# Tuning a nanobody against a response regulator receiver domain

The target is a response regulator receiver domain-containing protein from Roseobacteraceae.

Target sequence: MANDLAGRTVLLVEDEFLVRLDLSWLLEEHGATVVSAGDLAEGLGHADGAWDVALLDVRLPDGDVFPLAEKLAERSVPLVFHSGHARLERLQRRFPGATILAKPSRNEVLVRTLASQAV

Starting nanobody, numbered sequentially from its first residue: QVKLEESGGGLVQAGGSLRLSCAASERTSSFYLAAWFRQAPGAEREFVAVINLDGGDTYYADSVKGRFTISRDNAKVTVYLQMNNLKREDTAVYFCAVPRRSEGFYFSEDGLYWGQGTQVTVSS

Predicted complex (target, then binder):
């Protein structure tokens, strides 16, 4: 599983600081380049970047992640939602091609999911 | 279960230094990172510093960058916070914290084991 994300660029949006940092360290250990955002406004500032996959928390301090997710989906960026809240039906209807992972997920599952989704 | 015990707090003049210690009851996979938080009277608990115990990477709150250093002694399962050039604004109870889970990227106040806290008081 080491370097499963080598050469991949991941957009990470996670509002909880230590979770964001912990995830960044995990993904970098597997070879990814990570750009992270702590809220929707910051995430929207990265919407036009070149992303192989996005890992998105659903609830953010300044609103749900949906406006960012829509912009990324329009650009065909694969979406992985990492959610501690169970509203899977709404996410699936709105983003039918996205993968949804519950918080917490095992490191191996998270890394393998991102690697499989990356373009 | 991990038990955390902070020590090293006390009264110090502004500009002075203190070194806090956080001793863990055992090294476990849930102790892959360690953090310091602080809580001033009437305020919410705030992040101070964190260290990744596997690689040694660190991160600091902007308010303490350049003045505080987090470090570890893996042989004793101890984490330290060296606090230099202390200011009145640093007066708080300082808590160490480690994740309750060995993996799963979950971190919130409910996702941490916390120590009892050690008081740091910075006088003018």
């Amino acid at each position: 599983m080491a370097n499963d994300l080598a050469g991949r660029t991941v957009l990470l949006v996670e509002d909880e600081f230590l979770v964001r940092l912990d995830l960044s360290w995990l993904l970098e250990e597997h070879g990814a380049t990570v750009v992270s955002a702590g809220d929707l406004a910051e995430g929207l500032g990265h919407a036009d970047g070149a992303w192989d996959v996005a890992l998105l928390d659903v609830r953010l301090p300044d609103g749900d992640v949906f406006p960012l997710a829509e912009k990324l989906a329009e650009r065909s960026v694969p979406l992985v939602f990492h959610s501690g809240h169970a509203r899977l039906e709404r996410l699936q209807r709105r983003f039918p091609g996205a993968t949804i992972l519950a918080k917490p997920s095992r490191n191996e599952v998270l890394v393998r999911t991102l690697a499989s989704q990356a373009v | 279960q991990v038990k955390l015990e902070e020590s090293g707090g006390g009264l110090v003049q502004a500009g002075g230094s203190l070194r806090l210690s956080c001793a863990a009851s055992e090294r476990t996979s849930s102790f892959y990172l360690a953090a310091w938080f602080r809580q001033a009277p009437g305020a919410e608990r705030e992040f101070v510093a964190v260290i990744n115990l596997d690689g040694g990477d660190t991160y600091y709150a902007d308010s303490v960058k350049g003045r505080f250093t987090i470090s570890r002694d893996n042989a004793k399962v101890t984490v330290y916070l060296q606090m230099n050039n202390l200011k009145r604004e640093d007066t708080a109870v300082y808590f160490c914290a480690v994740p309750r889970r060995s993996e799963g990227f979950y971190f919130s106040e409910d996702g941490l084991y916390w120590g009892q806290g050690t008081q740091v008081t910075v006088s003018s």

Nothing here is measured in a lab: the structures are computed, and each effect is called from how a structure prediction model rates the interface.

## CDR3 along the target's helix and loop

Q: In the binder's CDR3, what does G104->D do?

A: The mutation is predicted to be deleterious, so G104 stays. G104 only brushes the target's S105 and N107, and the model cannot place D104 with confidence. One possible reason is that the neighboring binder residue E103 already forms a salt bridge with the target's R106, leaving a second acid little to gain.

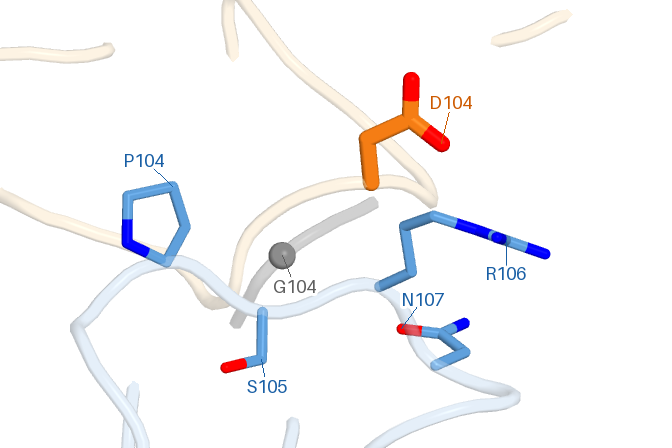
G104->D laid onto the earlier design's pose, with the old side chain in gray, the new one in orange and the target's P104, S105, R106 and N107 in blue. Throughout, dashed lines are the polar contacts of just the one model drawn; only those that persist from model to model count as bonds in the text.

Q: Further along CDR3, how does F107->L fare?

A: The modelled interface improves, and L107 joins the working design. F107 packs on the target's L18 and V19. L107 keeps both contacts, also packs on D22, and gives D22 a hydrogen bond from its backbone. Nearby, G104 and Y106 gain backbone hydrogen bonds to the target's N107, while E103 loses its salt bridge with R106. The smaller greasy side chain may let the loop settle better.

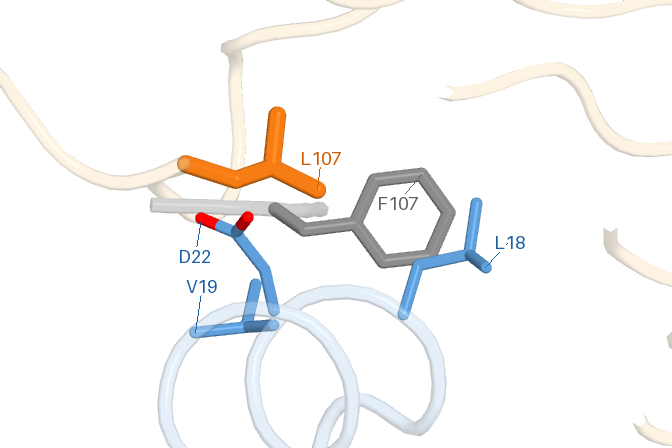
F107->L, with the old binder laid onto the new pose, beside the target's L18, V19 and D22.

## CDR1 and CDR2 on the helix

Q: In CDR1, what follows from Y32->W?

A: This variant is predicted to bind better, and W32 is carried forward. The contacts do not really explain why: Y32 and W32 both hydrogen-bond to the target's D22 and pack on it. Elsewhere, the binder's D57 gains packing on W25, while F105 and S108 lose theirs on P104. The larger aromatic ring may help, but that is only an inference.

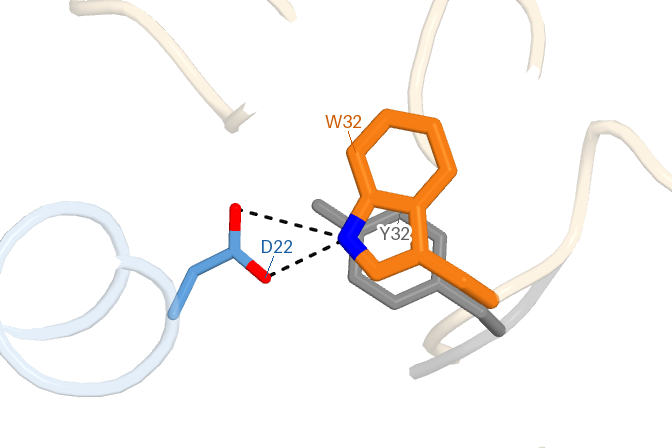
Y32->W beside the target's D22.

Q: In CDR2, what is the effect of V50->R?

A: It is computed to be strongly unfavorable, and V50 stays. V50 packs on the target's L18 and W25, both greasy, whereas R50 has no reliable position in the model. A long, charged side chain probably suits this spot poorly.

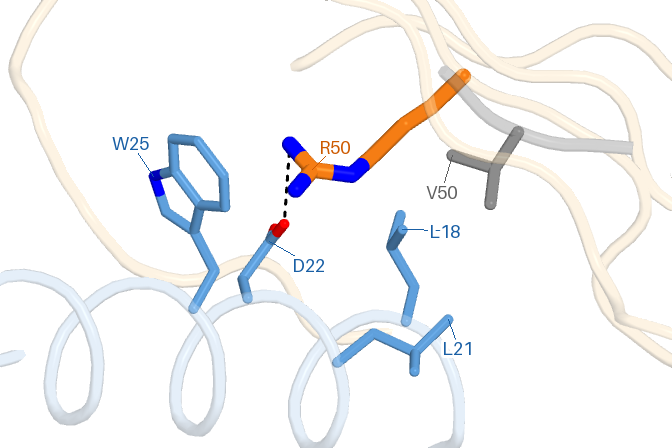
V50->R beside the target's L18, L21, D22 and W25.

## CDR3 and its neighbors

Q: Back at CDR3 position 107, what does L107->A do?

A: The modelled interface deteriorates, and L107 is kept. A107 retains the backbone hydrogen bond to the target's D22 and still packs there, but contact with L18 and V19 is gone. Alanine is probably too small to cover them. The binder's F47 also loses L18, and Y106 loses L26.

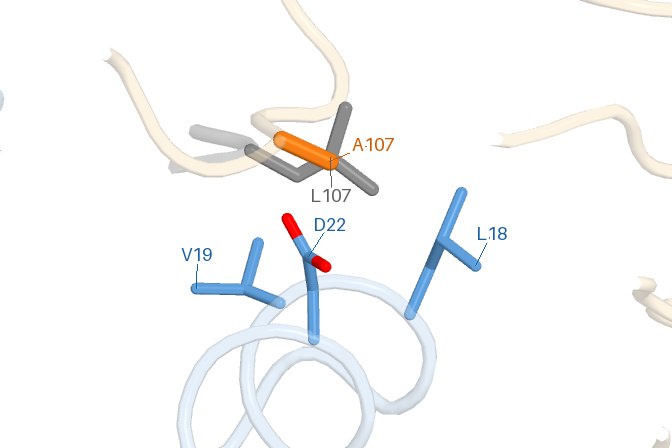
L107->A beside the target's L18, V19 and D22.

Q: What happens with T28->A/S29->D/G104->D, two mutations in CDR1 and one in CDR3?

A: Together they are predicted to be beneficial, and all three enter the working design. Positions 28 and 29 have no steady target contact before or after. G104 shares a backbone-to-backbone hydrogen bond with the target's N107; D104 keeps it, adds another from its backbone to N107, and forms a salt bridge with R106. G104->D alone was unfavorable in the starting design, but there E103 held R106, which may account for the difference. The three effects cannot be separated.

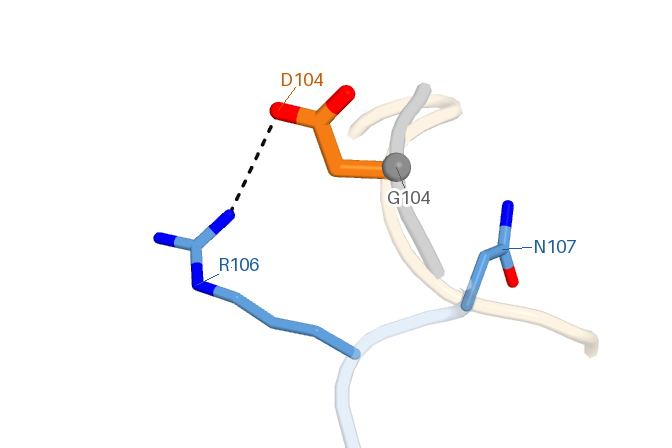
G104->D beside the target's R106 and N107.

Q: In the middle of CDR3, how does Y106->L perform?

A: It is predicted to bind worse, so Y106 remains. Y106 packs on the target's L23, L26, H82, P104, S105 and L110, and its side chain hydrogen-bonds to H82 and to the backbone of S105. L106 packs only on L23 and N107, though its backbone keeps a hydrogen bond to N107. Leucine is greasy but cannot hydrogen-bond through its side chain, a likely part of the loss.

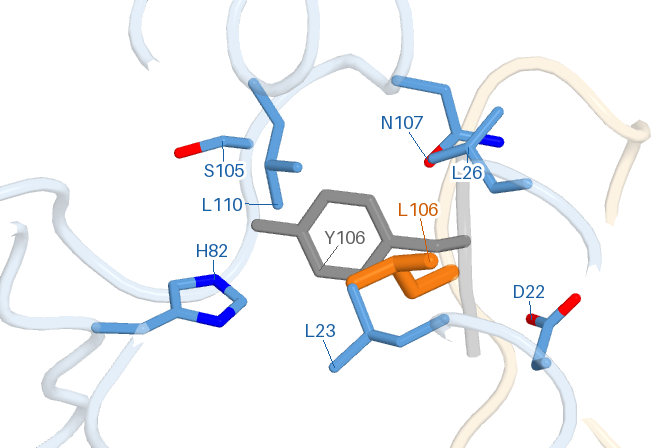
Y106->L beside the target's D22, L23, L26, H82, S105, N107 and L110.

Q: What does V50->W/R101->K/F105->L do, across CDR2 and CDR3?

A: The modelled interface deteriorates badly, and none of the three is kept. V50 packs on the target's L18, R101 on P104, and F105 on P104, S105 and R106. None of the replacements is placed confidently, so no single one can be blamed. Tryptophan's bulk at position 50 is one suspect.

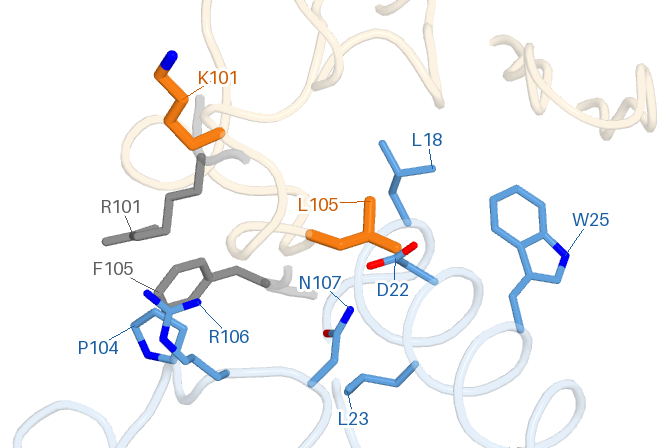
F105->L and R101->K laid onto the earlier design's pose, near the target's P104, R106 and N107.

## The edges of CDR2 and CDR3

Q: How does D54->S/T58->A/S108->T turn out, with two mutations in CDR2 and one in CDR3?

A: It is computed to be favorable, and all three are carried forward. Positions 54 and 58 have no steady target contact in either version. S108 makes only slight contact with the target's V19, K103 and P104, while T108 packs on P104. Threonine's extra methyl group may help, but the gain belongs to the set.

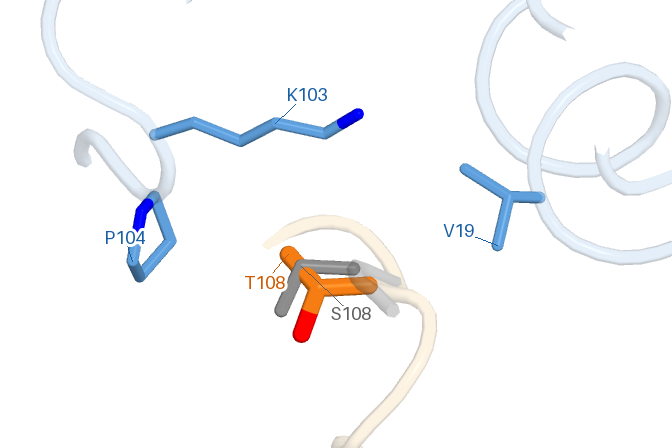
S108->T beside the target's V19, K103 and P104.

Q: What of P99->K/E103->S/F105->G, all in CDR3?

A: This variant is predicted to bind worse, and the working design is unchanged. K99 gains a salt bridge with the target's D22, where P99 had no steady contact. Against that, S103 loses the backbone hydrogen bond E103 made to N107, and G105 loses the packing of F105 on S105 and R106, although its backbone now bonds to N107. Glycine has no side chain to pack with, which may matter, but the shares are unknown.

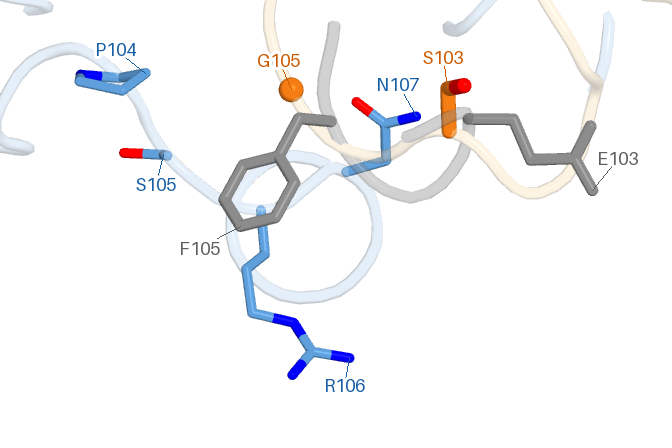
F105->G and E103->S beside the target's P104, S105, R106 and N107.

Q: And D57->S/R100->L/F105->G, spanning CDR2 and CDR3?

A: It is predicted to be strongly deleterious, and nothing is kept. D57 and R100 have no steady target contact, and their replacements add at most a light touch on W25 from S57. G105 gives up the packing of F105 on the target's S105 and R106. The whole pose shifts, and E103 loses its backbone hydrogen bond to N107. Losing the aromatic ring at 105 may contribute, but the variant does not isolate it.

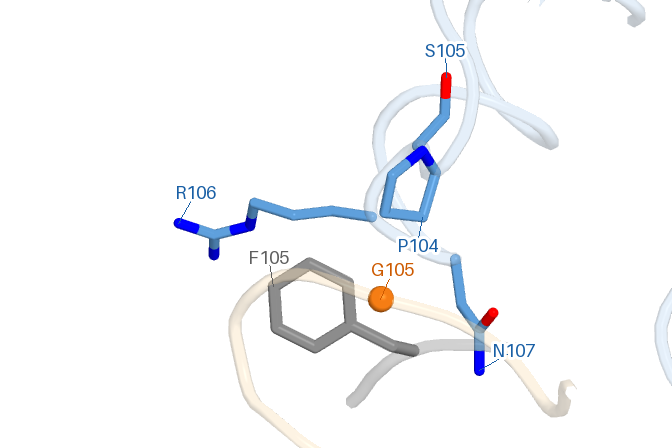
F105->G beside the target's P104, S105, R106 and N107.

Q: What does N52->V/Y106->T/E109->N do, one mutation in CDR2 and two in CDR3?

A: It is predicted to be neutral, so the working design stands. V52 still packs on the target's W25. T106 keeps packing on L23 and H82 and a side-chain hydrogen bond to the backbone of S105, but loses the bond to H82 and several packing contacts. E109 sits near the like-charged E14 and E16 of the target; N109 removes that charge and still packs on E16. Relief there may offset losses at 106, though this is unproven.

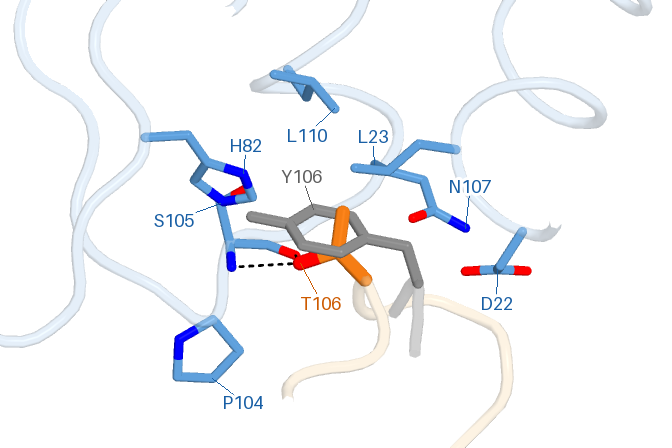
Y106->T beside the target's D22, L23, H82, P104, S105, N107 and L110.

## CDR3 positions 103 and 106, and CDR1 position 33

Q: In CDR3, what does E103->L change?

A: Almost nothing: the modelled interface holds level, and E103 stays. Both residues make the same backbone hydrogen bond to the target's N107. Since that bond does not use the side chain, the swap plausibly costs little.

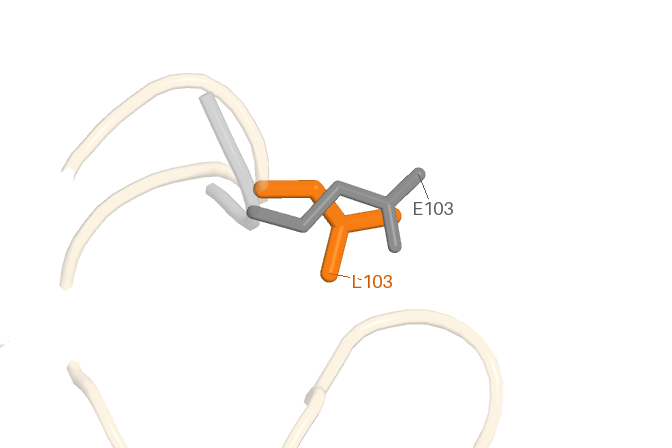
E103->L, with no target residue close enough to be drawn.

Q: How does Y106->M compare?

A: It is computed to be unfavorable, and Y106 remains. M106 packs on the target's L23, H82, K103 and P104 and keeps backbone hydrogen bonds to S105 and N107. It loses both side-chain hydrogen bonds, as well as packing on L26 and L110. As with leucine, a greasy side chain without tyrosine's hydroxyl seems a poor substitute.

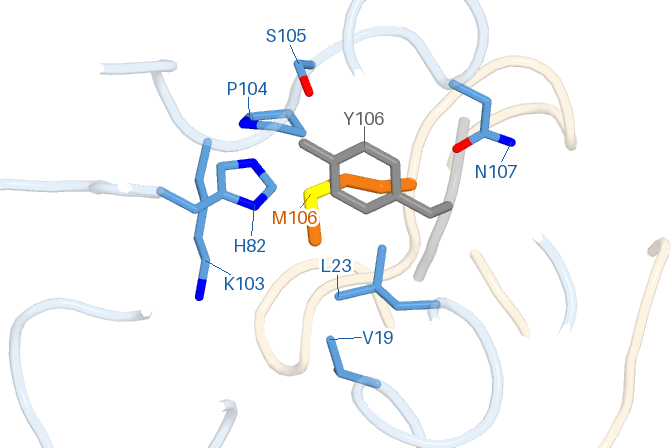
Y106->M beside the target's L23, H82, K103, P104, S105 and N107.

Q: In CDR1, what does L33->V do?

A: The variant is predicted to bind far worse, and L33 stays. L33 packs on the target's W25, while V33 has no dependable placement. Valine is slightly smaller, but one lost contact hardly explains so large a drop.

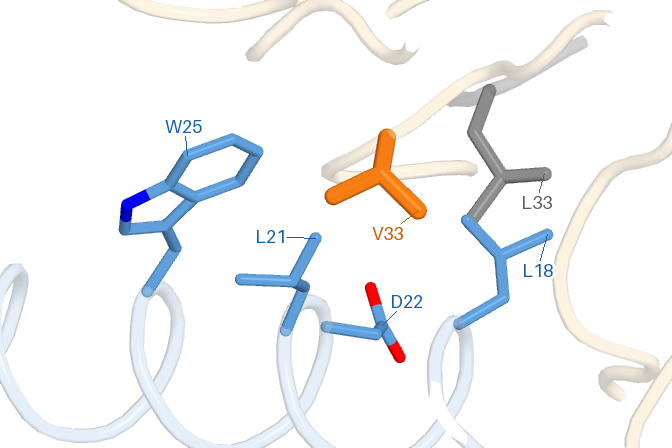
L33->V beside the target's L18, L21, D22 and W25.

Q: And Y106->D in CDR3?

A: The modelled interface deteriorates sharply, and Y106 is retained. D106 cannot be placed confidently among the many contacts Y106 makes. A short, charged side chain is probably ill suited to a site lined by the target's L23, L26 and L110.

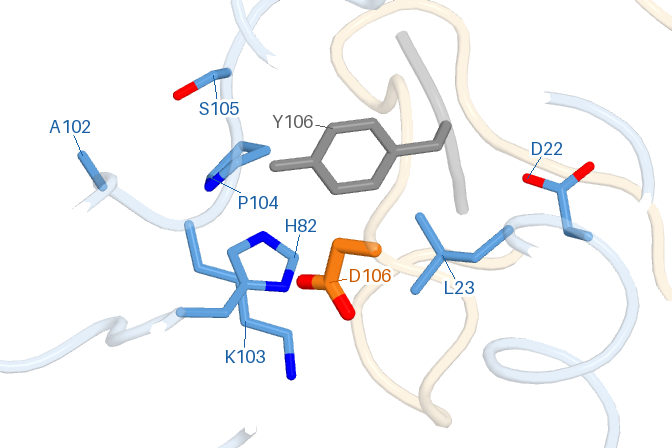
Y106->D laid onto the earlier design's pose, beside the target's L23, H82, A102, K103, P104 and S105.

Q: What comes of F31->L/L33->A/F105->G, two mutations in CDR1 and one in CDR3?

A: It is predicted to be strongly deleterious, and none is adopted. A33 actually touches more of the target than L33 does, packing on L18, D22 and W25, but the pose shifts. W32 loses its hydrogen bond to D22, F37 and V50 lose L18, and G105 has no steady contact. The cause cannot be assigned to one mutation.

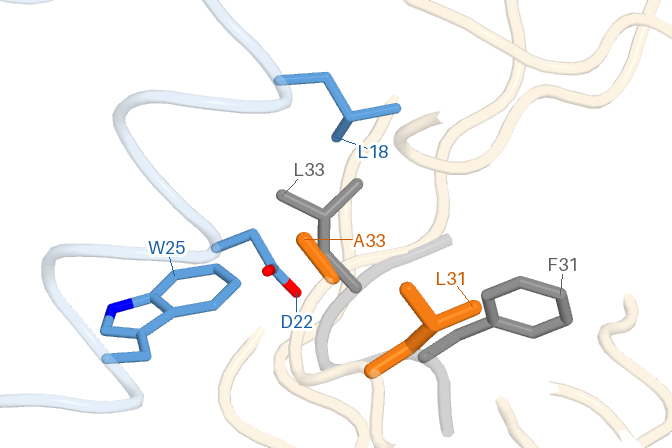
L33->A and F31->L, with the old binder laid onto the new pose, beside the target's L18, D22 and W25.

Q: Finally, what does L33->R/Y106->G/L112->A do, across CDR1 and CDR3?

A: It is predicted to bind far worse, and the working design stays as it was. R33 forms a salt bridge with the target's D22, yet G106 loses all the side-chain contacts of Y106, and A112 loses the packing of L112 on L18. The pose shifts, and D104 loses its salt bridge with R106. The new charge pair evidently does not make up for the rest.

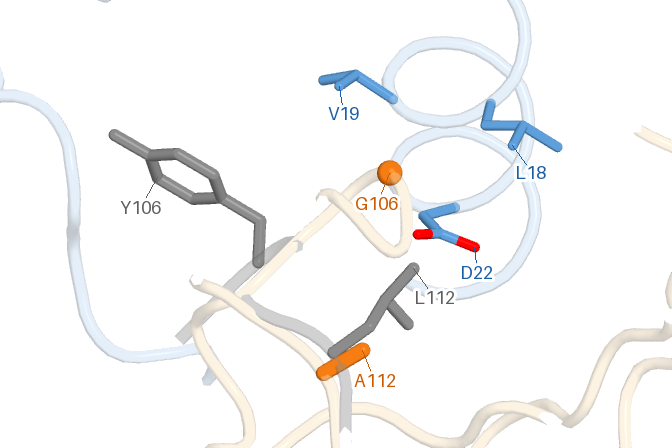
Y106->G and L112->A, with the old binder laid onto the new pose, beside the target's L18, V19 and D22.

## The final design

The best design carries T28->A, S29->D, Y32->W, D54->S, T58->A, G104->D, F107->L and S108->T. It is predicted to bind far better than the start.

Final nanobody: QVKLEESGGGLVQAGGSLRLSCAASERADSFWLAAWFRQAPGAEREFVAVINLSGGDAYYADSVKGRFTISRDNAKVTVYLQMNNLKREDTAVYFCAVPRRSEDFYLTEDGLYWGQGTQVTVSS

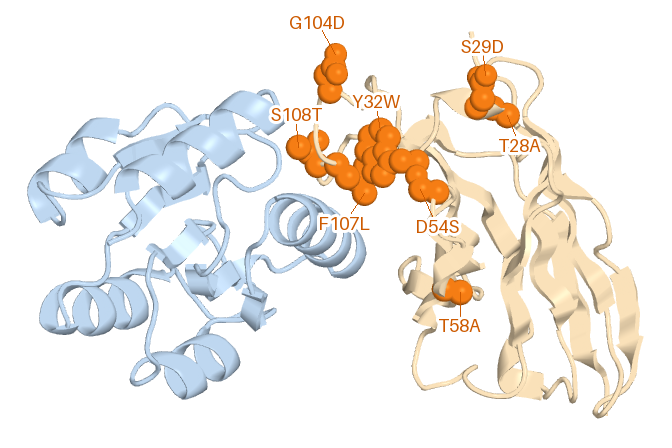
The whole final complex, with the target in pale blue, the binder in pale orange, and side chains that differ from the start as orange spheres.

## What this target wants from a binder

The predictions favor tyrosine at CDR3 position 106, an aromatic side chain that also hydrogen-bonds. Leucine and methionine do worse there and aspartate far worse; threonine holds level only in company.

Position 107 favors leucine, which outdoes both phenylalanine and alanine against the target's L18 and V19. Position 50 favors a compact greasy valine: arginine fails alone, and tryptophan fails within a set. Keep leucine at 33, where even valine is costly, and tryptophan at 32 beside D22.

Aspartate at 104 can pair with the target's R106, but its value seems to depend on the surrounding design. Threonine at 108 looks useful, though it was tried only alongside other mutations. Phenylalanine at 105 is worth keeping with similar caution: glycine there appears only in losing sets. Position 103 tolerates leucine.

Avoid charge at positions 50 and 106, and do not count on a new salt bridge to D22 to rescue lost packing.